Designing an antibody Fv against a bacterial rubredoxin-like protein

The target is a bacterial rubredoxin-like domain-containing protein, possibly just one domain of it. Its binding site combines β-strands with neighboring loops.

Target sequence: MKNYQCSKCGTALQSDKTPSAFNCPKGGHHQWTDLGEVGPNNYQCKKCGLLLKSKNTPSAFNCPSGGHHQWTKL

The binder is an antibody Fv with a heavy chain (HC) and a light chain (LC), each numbered sequentially rather than by an antibody convention.

Starting design: VH: EVQLVQSGAEVKKPGASVKVSCKASGYTFTSYAMHWVRQAPGQGLEWIGGIIIEDNVIVYRRKFQGRVTMTADTSTSTVYMELSSLRSEDTAVYYCARDEGKLRFDVWGQGTLVTVSS VL: DVQVTQSPSSLSASVGDRVTITCRSSQSQSNDNGKIYLSWYLHKPGKAPQLLIYEASNRASGVPDRFSGSGSGTDFTLTISSLQPEDFATYYCMQKFEYLSTFGQGTKVEIK

Modelled complex:
């Protein structure tokens, strides 16, 4: 189980597999980023505001607000 | 008969966690999504999140991310919702509902009252 | 997050009245697959919500034909052609955008 986020529309979800790319609301296909394993720790990105449960610090790649995520462990 | 049967009412203190169960029967459990919806006193219906059971895809409303965990057990046809760091504002009736598709919540559980009080 | 707003928030009506409730969203439904993710629910105190309309205009099984839904894009309407005593309840629209679902704030229909 991993956390995914689309770098275009910002939609976040948890899945065992890369989610379907179809029907991104920003047009075309989703661009899913694997943020890492789901786990007990709460992290929030100070840029895009995404809050998620992760095993380790999530991947910094492809923040929807541009550049890299800035994760804070809560 | 298609049924969703929820666990009983809960009384919790602020800061605690609650885990509500929703047992499905009478249909192919993995063919439908399951959603959680709540209603606080004097408030409207609020969607919490959902799970696409076949694909094990879980989505939470942003407001609840970090406090909610949804799981499904296919061996018992049961979905769970756990809400942590409870506040008085979390006092509500919590419903599970299956999604037949295209936002068609055709079968609902009976509701579970969760009361958060000091 | 998509905002879904119902109008009116409440109304008083008599048995036999025609009632119209609107649901407006901050973003239009995607038409890539031709599907409209909008549904209407009836909710009475002490009971679970009941599905009335799905895909904007389709009546759910067992729903009387006095209930009808219409609309497209950002604006949708639920109409009750002749209000019955059992129709006094709170009505909710719900929209899905991508993976996320959102209820309107509700419309309470009360006895005049």

Residues without a chain label belong to the target. Initially, in CDR-H2, HC N56 contacts M1 and D16, HC V57 and HC V59 rest against L13, and HC I58 pairs its backbone with that of Q14. In CDR-L3, LC E98 meets P25, while LC Y99 lies against L13 and W32. The HC framework reaches L51 and K53. Every structure and binding effect described here is predicted by computation, not measured.

1. The first round combines HC N56D with LC Y99F and is computed to be unfavorable. One mutation puts a negative charge on the hydrogen-bond partner of D16, inviting repulsion; the other removes the hydroxyl from the ring beside L13 and W32. No reliable pose emerges to show which matters, and the starting sequence remains the working design.

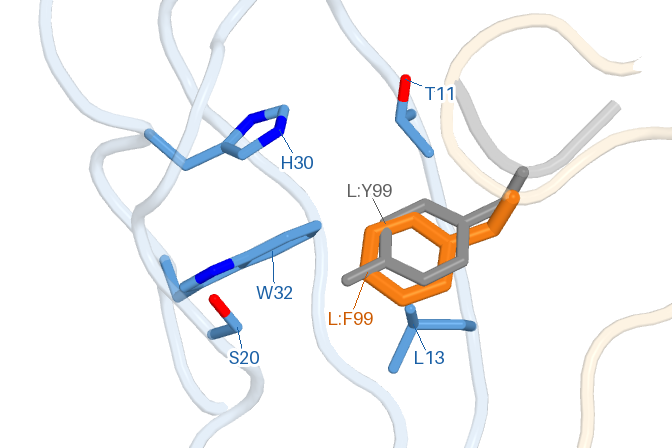
LC Y99F near target L13, S20 and W32, with the old side chain gray, the new one orange and target residues blue. In every panel, a dashed line is a polar contact in that particular model; the text goes by what most predictions agree on, which may be fewer bonds.

2. With LC K96G and LC E98S, the modelled interface improves. LC position 96 has no lasting target contact before or after, while LC S98 exchanges the glutamate's contact with P25 for packing against N23 and a hydrogen bond to H30. LC Q27 bonds to the P25 backbone and LC Y99 gains P19 and S20, although HC Q65 loses its packing against L51. Smaller residues may let CDR-L3 settle more closely, and both mutations are kept.

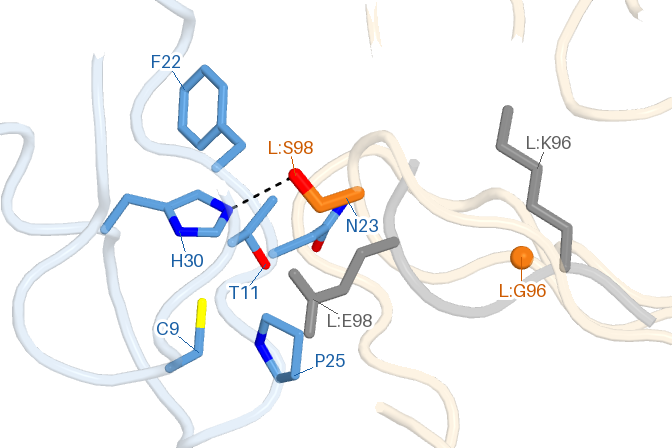
LC E98S and LC K96G near target N23, P25 and H30.

3. LC Y99I is computed to be strongly unfavorable and is discarded. The tyrosine spans L13, P19, S20 and W32 and hydrogen-bonds to the S20 backbone. The variant cannot be placed reliably, probably because isoleucine offers neither the broad ring nor its hydroxyl.

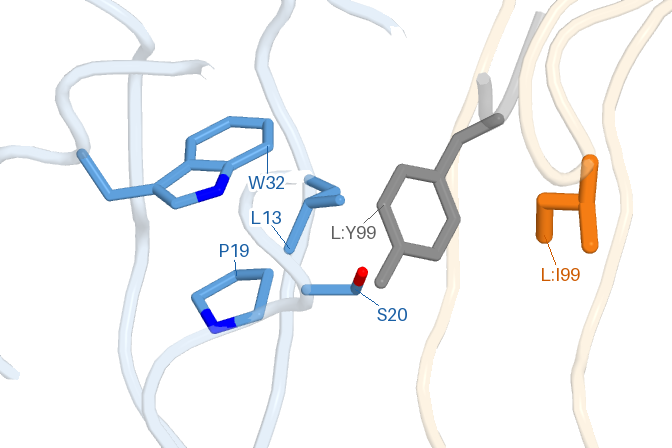
LC Y99I laid onto the earlier pose, with target L13, P19, S20 and W32.

4. HC V59P makes the modelled interface deteriorate sharply. Valine lies against L13, whereas the proline variant has no dependable pose. Proline restricts the backbone and lacks an amide hydrogen, so it may distort the adjacent pairing of HC I58 with Q14. Valine stays.

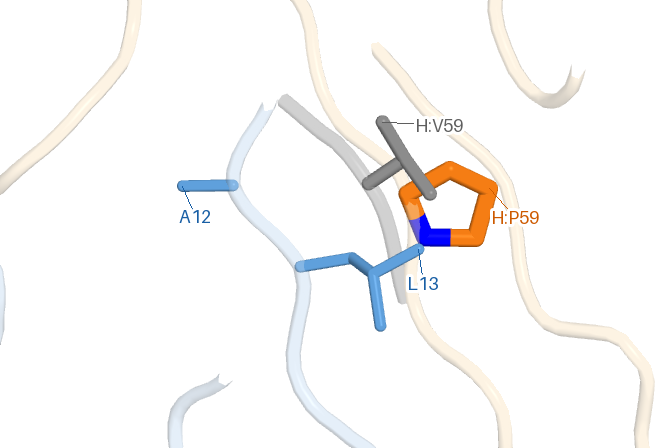
HC V59P beside target A12 and L13.

5. HC V57T is computed to be favorable and joins the working design. Threonine keeps valine's contact with L13 and adds packing and a hydrogen bond to S15; nearby, HC D55 gains contact with K17. The likely advantage is a similar branched shape with a hydroxyl where the target turns polar.

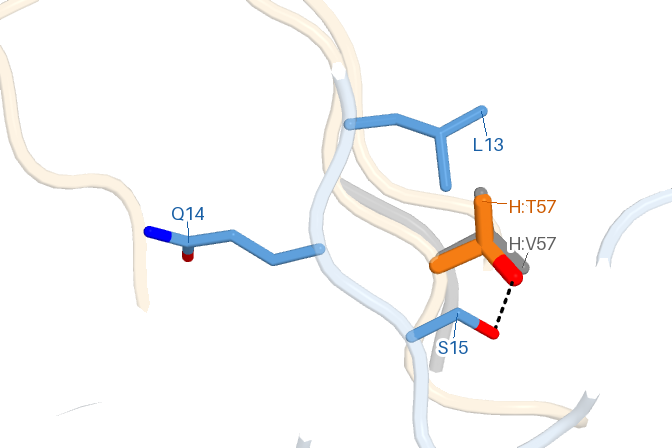
HC V57T beside target L13, Q14 and S15.

6. Pairing HC I58Q with LC F97I is computed to be highly unfavorable, so neither is kept. Beforehand, HC I58 touches M1 and pairs with the Q14 backbone, while LC F97 only grazes P25. The new pose is uncertain. Glutamine may support the strand less well than isoleucine, but the lost aromatic ring could also matter.

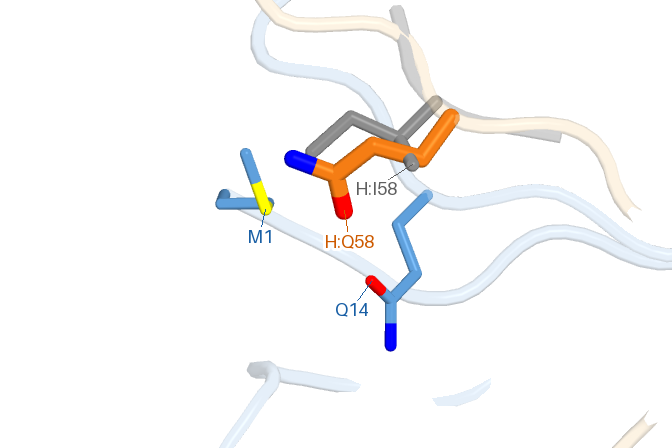
HC I58Q beside target M1 and Q14.

7. After HC N56Q and LC S30K, the modelled interface deteriorates greatly. HC N56 contacts M1 and hydrogen-bonds to D16, and LC S30 in CDR-L1 hydrogen-bonds to N23. Longer side chains may overshoot these partners, though there is no trustworthy pose to confirm it. Both mutations are dropped.

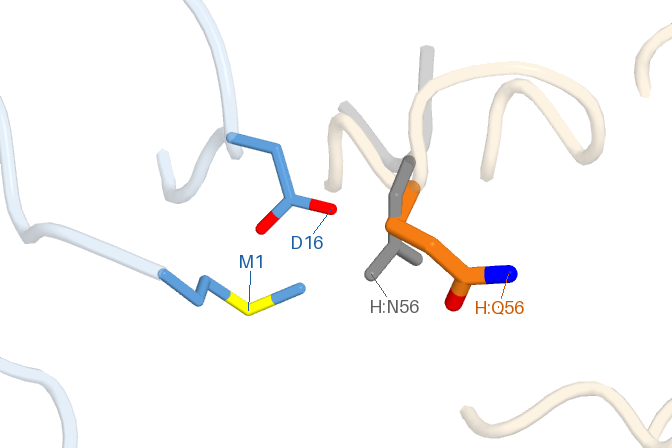
HC N56Q laid onto the earlier pose, with target M1 and D16.

8. HC D55M with LC Y37N is computed to be very unfavorable and is set aside. Methionine removes a negative charge beside K17, and asparagine replaces a CDR-L1 ring that brushes N23. Lost charge complementarity is plausible, but the variant's placement is unresolved and either mutation could be responsible.

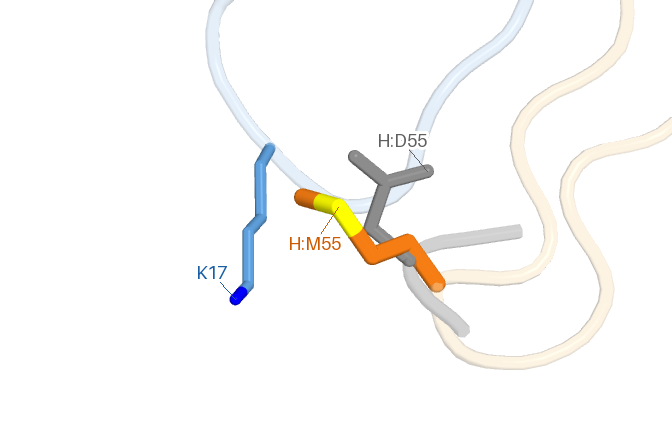
HC D55M laid onto the earlier pose, with target K17.

9. The modelled interface deteriorates severely under HC V59I and LC Y99S, and neither is retained. Isoleucine adds bulk against L13, while serine removes the ring covering L13, P19, S20 and W32. No clear pose results. Round 3 makes the missing tyrosine a likely cause, without clearing the HC mutation.

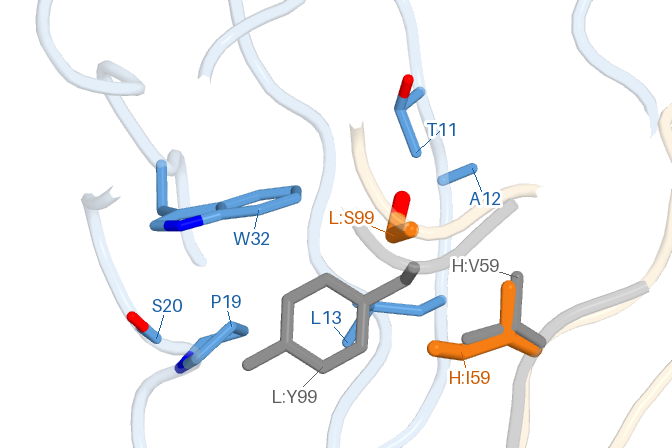
LC Y99S and HC V59I laid onto the earlier pose, with target L13, P19, S20 and W32.

10. LC D32E leaves the modelled interface essentially unchanged. The aspartate in CDR-L1 skims N23, and glutamate only skims F22 and N23, so the extra length appears to add little at this edge. The working design keeps aspartate.

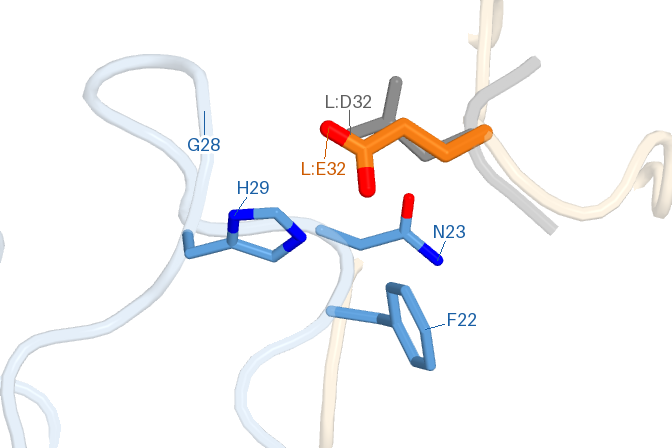
LC D32E near target F22 and N23.

11. LC N31D is computed to be favorable and is adopted. Asparagine has no persistent target contact here, and aspartate merely brushes N23. However, LC Y37 now packs against and hydrogen-bonds to N23, and the LC F97 backbone bonds to it too. The benefit therefore seems indirect, perhaps through better positioning of the LC loops.

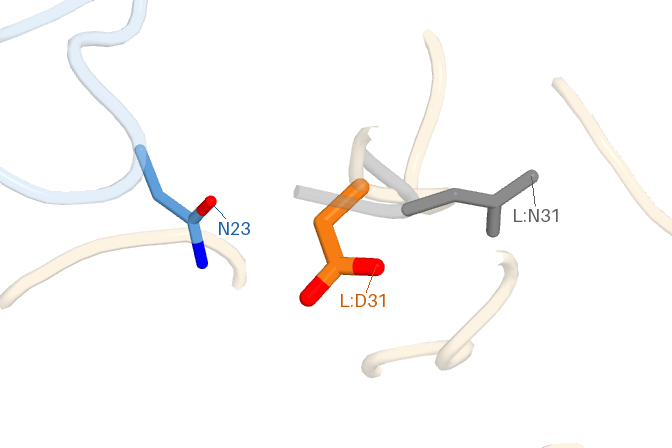
LC N31D near target N23.

12. Together, HC D55I and LC F97L are computed to be strongly unfavorable, and both are rejected. In the working design, HC D55 pairs backbones with D16, while LC F97 rests against N23 and bonds to it through its own backbone. The variant has no convincing pose; changing either side chain may disturb the loop shape these bonds need.

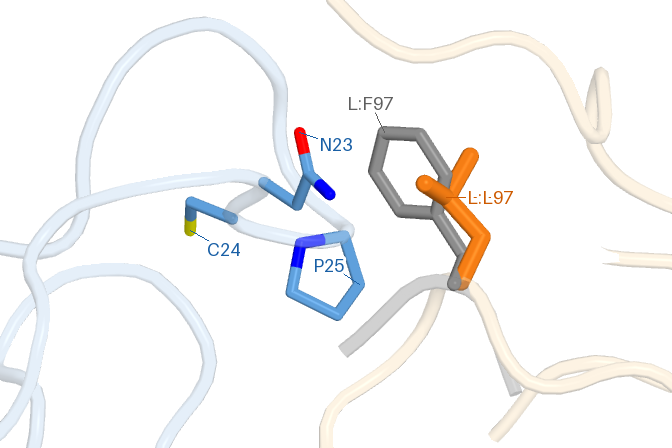
LC F97L laid onto the earlier pose, with target N23, C24 and P25.

13. With HC T57L and LC L100N, the modelled interface deteriorates steeply. HC T57 fits against L13 and S15, and leucine cannot reproduce its hydrogen bond to S15. Asparagine, meanwhile, replaces the nonpolar surface that LC L100 presents to T11. Either loss could explain the poorly defined pose, and neither mutation is kept.

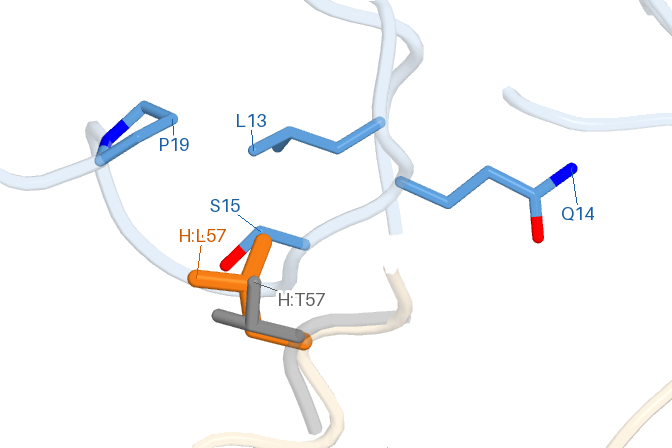
HC T57L laid onto the earlier pose, with target L13, Q14, S15 and P19.

14. HC L103R, in CDR-H3, plus LC D32E is computed to be favorable, and both enter the working design. Neither position touches the target consistently before or after, and LC Y37 loses its packing against N23, so contacts do not explain the gain. Round 10 hints that the arginine matters more, but it tests LC D32E beside a different neighboring residue.

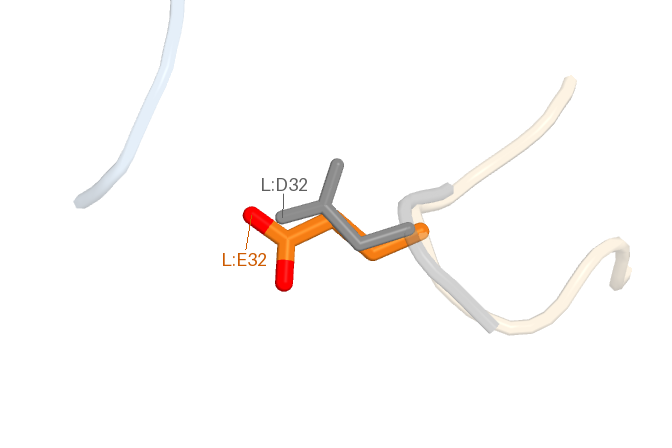
LC D32E, with no target residue close enough to draw.

15. The reversions LC E32D and LC S98E are computed to be highly unfavorable and are not adopted. LC position 32 still makes no stable contact. LC E98 keeps P25 and bonds to T11, but gives up serine's hydrogen bonds to H30 and the N23 backbone. Packing of HC N56 against D16 and LC Y99 against P19 also disappears. Together with round 2, this suggests that serine fits better, though neither round isolates it.

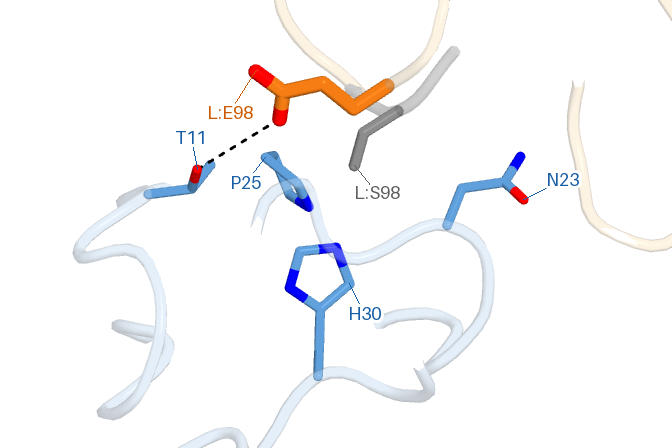
LC S98E among target T11, N23, P25 and H30.

16. Under HC D55T and HC I58V, the modelled interface deteriorates greatly, so the working design stands. The original residues pair with the backbones of D16 and Q14 and lie against K17 and M1, respectively. The variant's pose is uncertain; lost charge near K17 or reduced reach toward M1 may contribute.

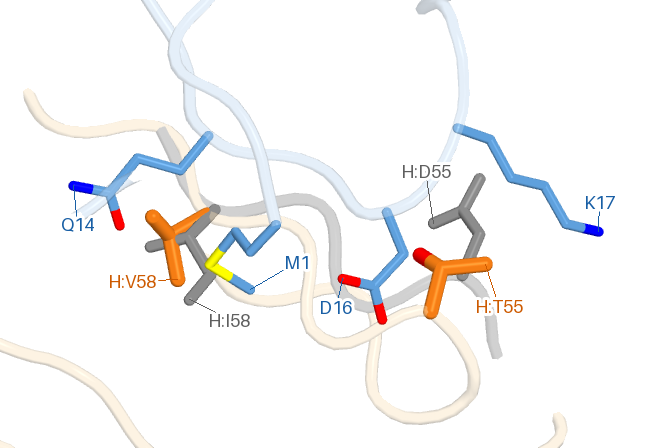
HC D55T and HC I58V laid onto the earlier pose, with target M1, Q14, D16 and K17.

17. LC D31Y with LC I36T is computed to be unfavorable and is left out. Tyrosine grazes N23 as aspartate does, and LC position 36 has no regular contact either way. Yet LC Y37, LC F97 and LC S98 lose their hydrogen bonds to N23, while LC F97 gains packing against P25. A shift in the loops is a plausible explanation.

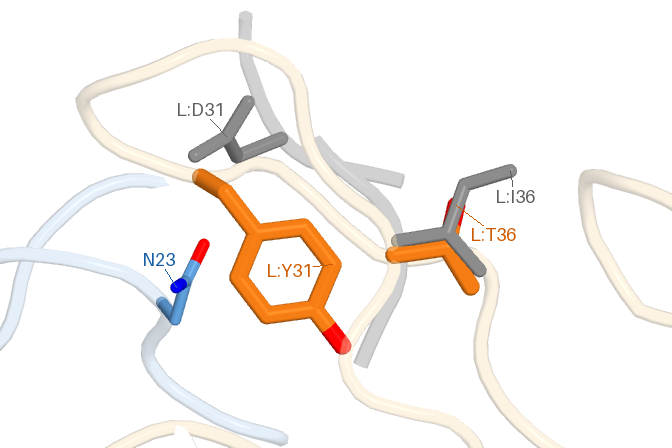
LC D31Y and LC I36T near target N23, with the old binder laid onto the new pose.

The best design is the one from round 14, carrying HC V57T and HC L103R with LC N31D, LC D32E, LC K96G and LC E98S. It is computed to be far more favorable than the start, and its interface is confidently predicted.

Final design: VH: EVQLVQSGAEVKKPGASVKVSCKASGYTFTSYAMHWVRQAPGQGLEWIGGIIIEDNTIVYRRKFQGRVTMTADTSTSTVYMELSSLRSEDTAVYYCARDEGKRRFDVWGQGTLVTVSS VL: DVQVTQSPSSLSASVGDRVTITCRSSQSQSDENGKIYLSWYLHKPGKAPQLLIYEASNRASGVPDRFSGSGSGTDFTLTISSLQPEDFATYYCMQGFSYLSTFGQGTKVEIK

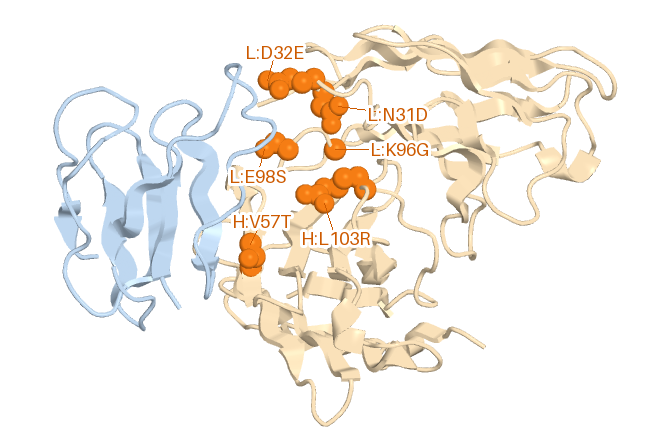
The whole final complex, with the target pale blue, the binder pale orange and side chains that differ from the start as orange spheres.

Against this target, the predictions favor a CDR-H2 that pairs with the backbone at Q14 and D16. Its preferred side chains are aspartate at HC 55 beside K17, a short amide at HC 56 near D16, threonine at HC 57 for L13 and S15, and branched hydrophobic residues at HC 58 and HC 59 for M1 and L13. Framework residues HC R62 and HC Q65 add hydrogen bonds to the backbones of C48 and L51.

On the LC, the predictions favor tyrosine at LC 99 across L13, P19 and W32, a small hydroxyl side chain at LC 98 for H30, and leucine at LC 100 against T11. N23 is held by LC Y37, LC F97 and LC S98, apparently helped by aspartate at LC 31. The clearest things to avoid are proline at HC 59 and replacing LC Y99. Lengthening the short polar contacts or altering HC D55, HC I58 or LC F97 also looks risky, although that evidence comes from paired mutations.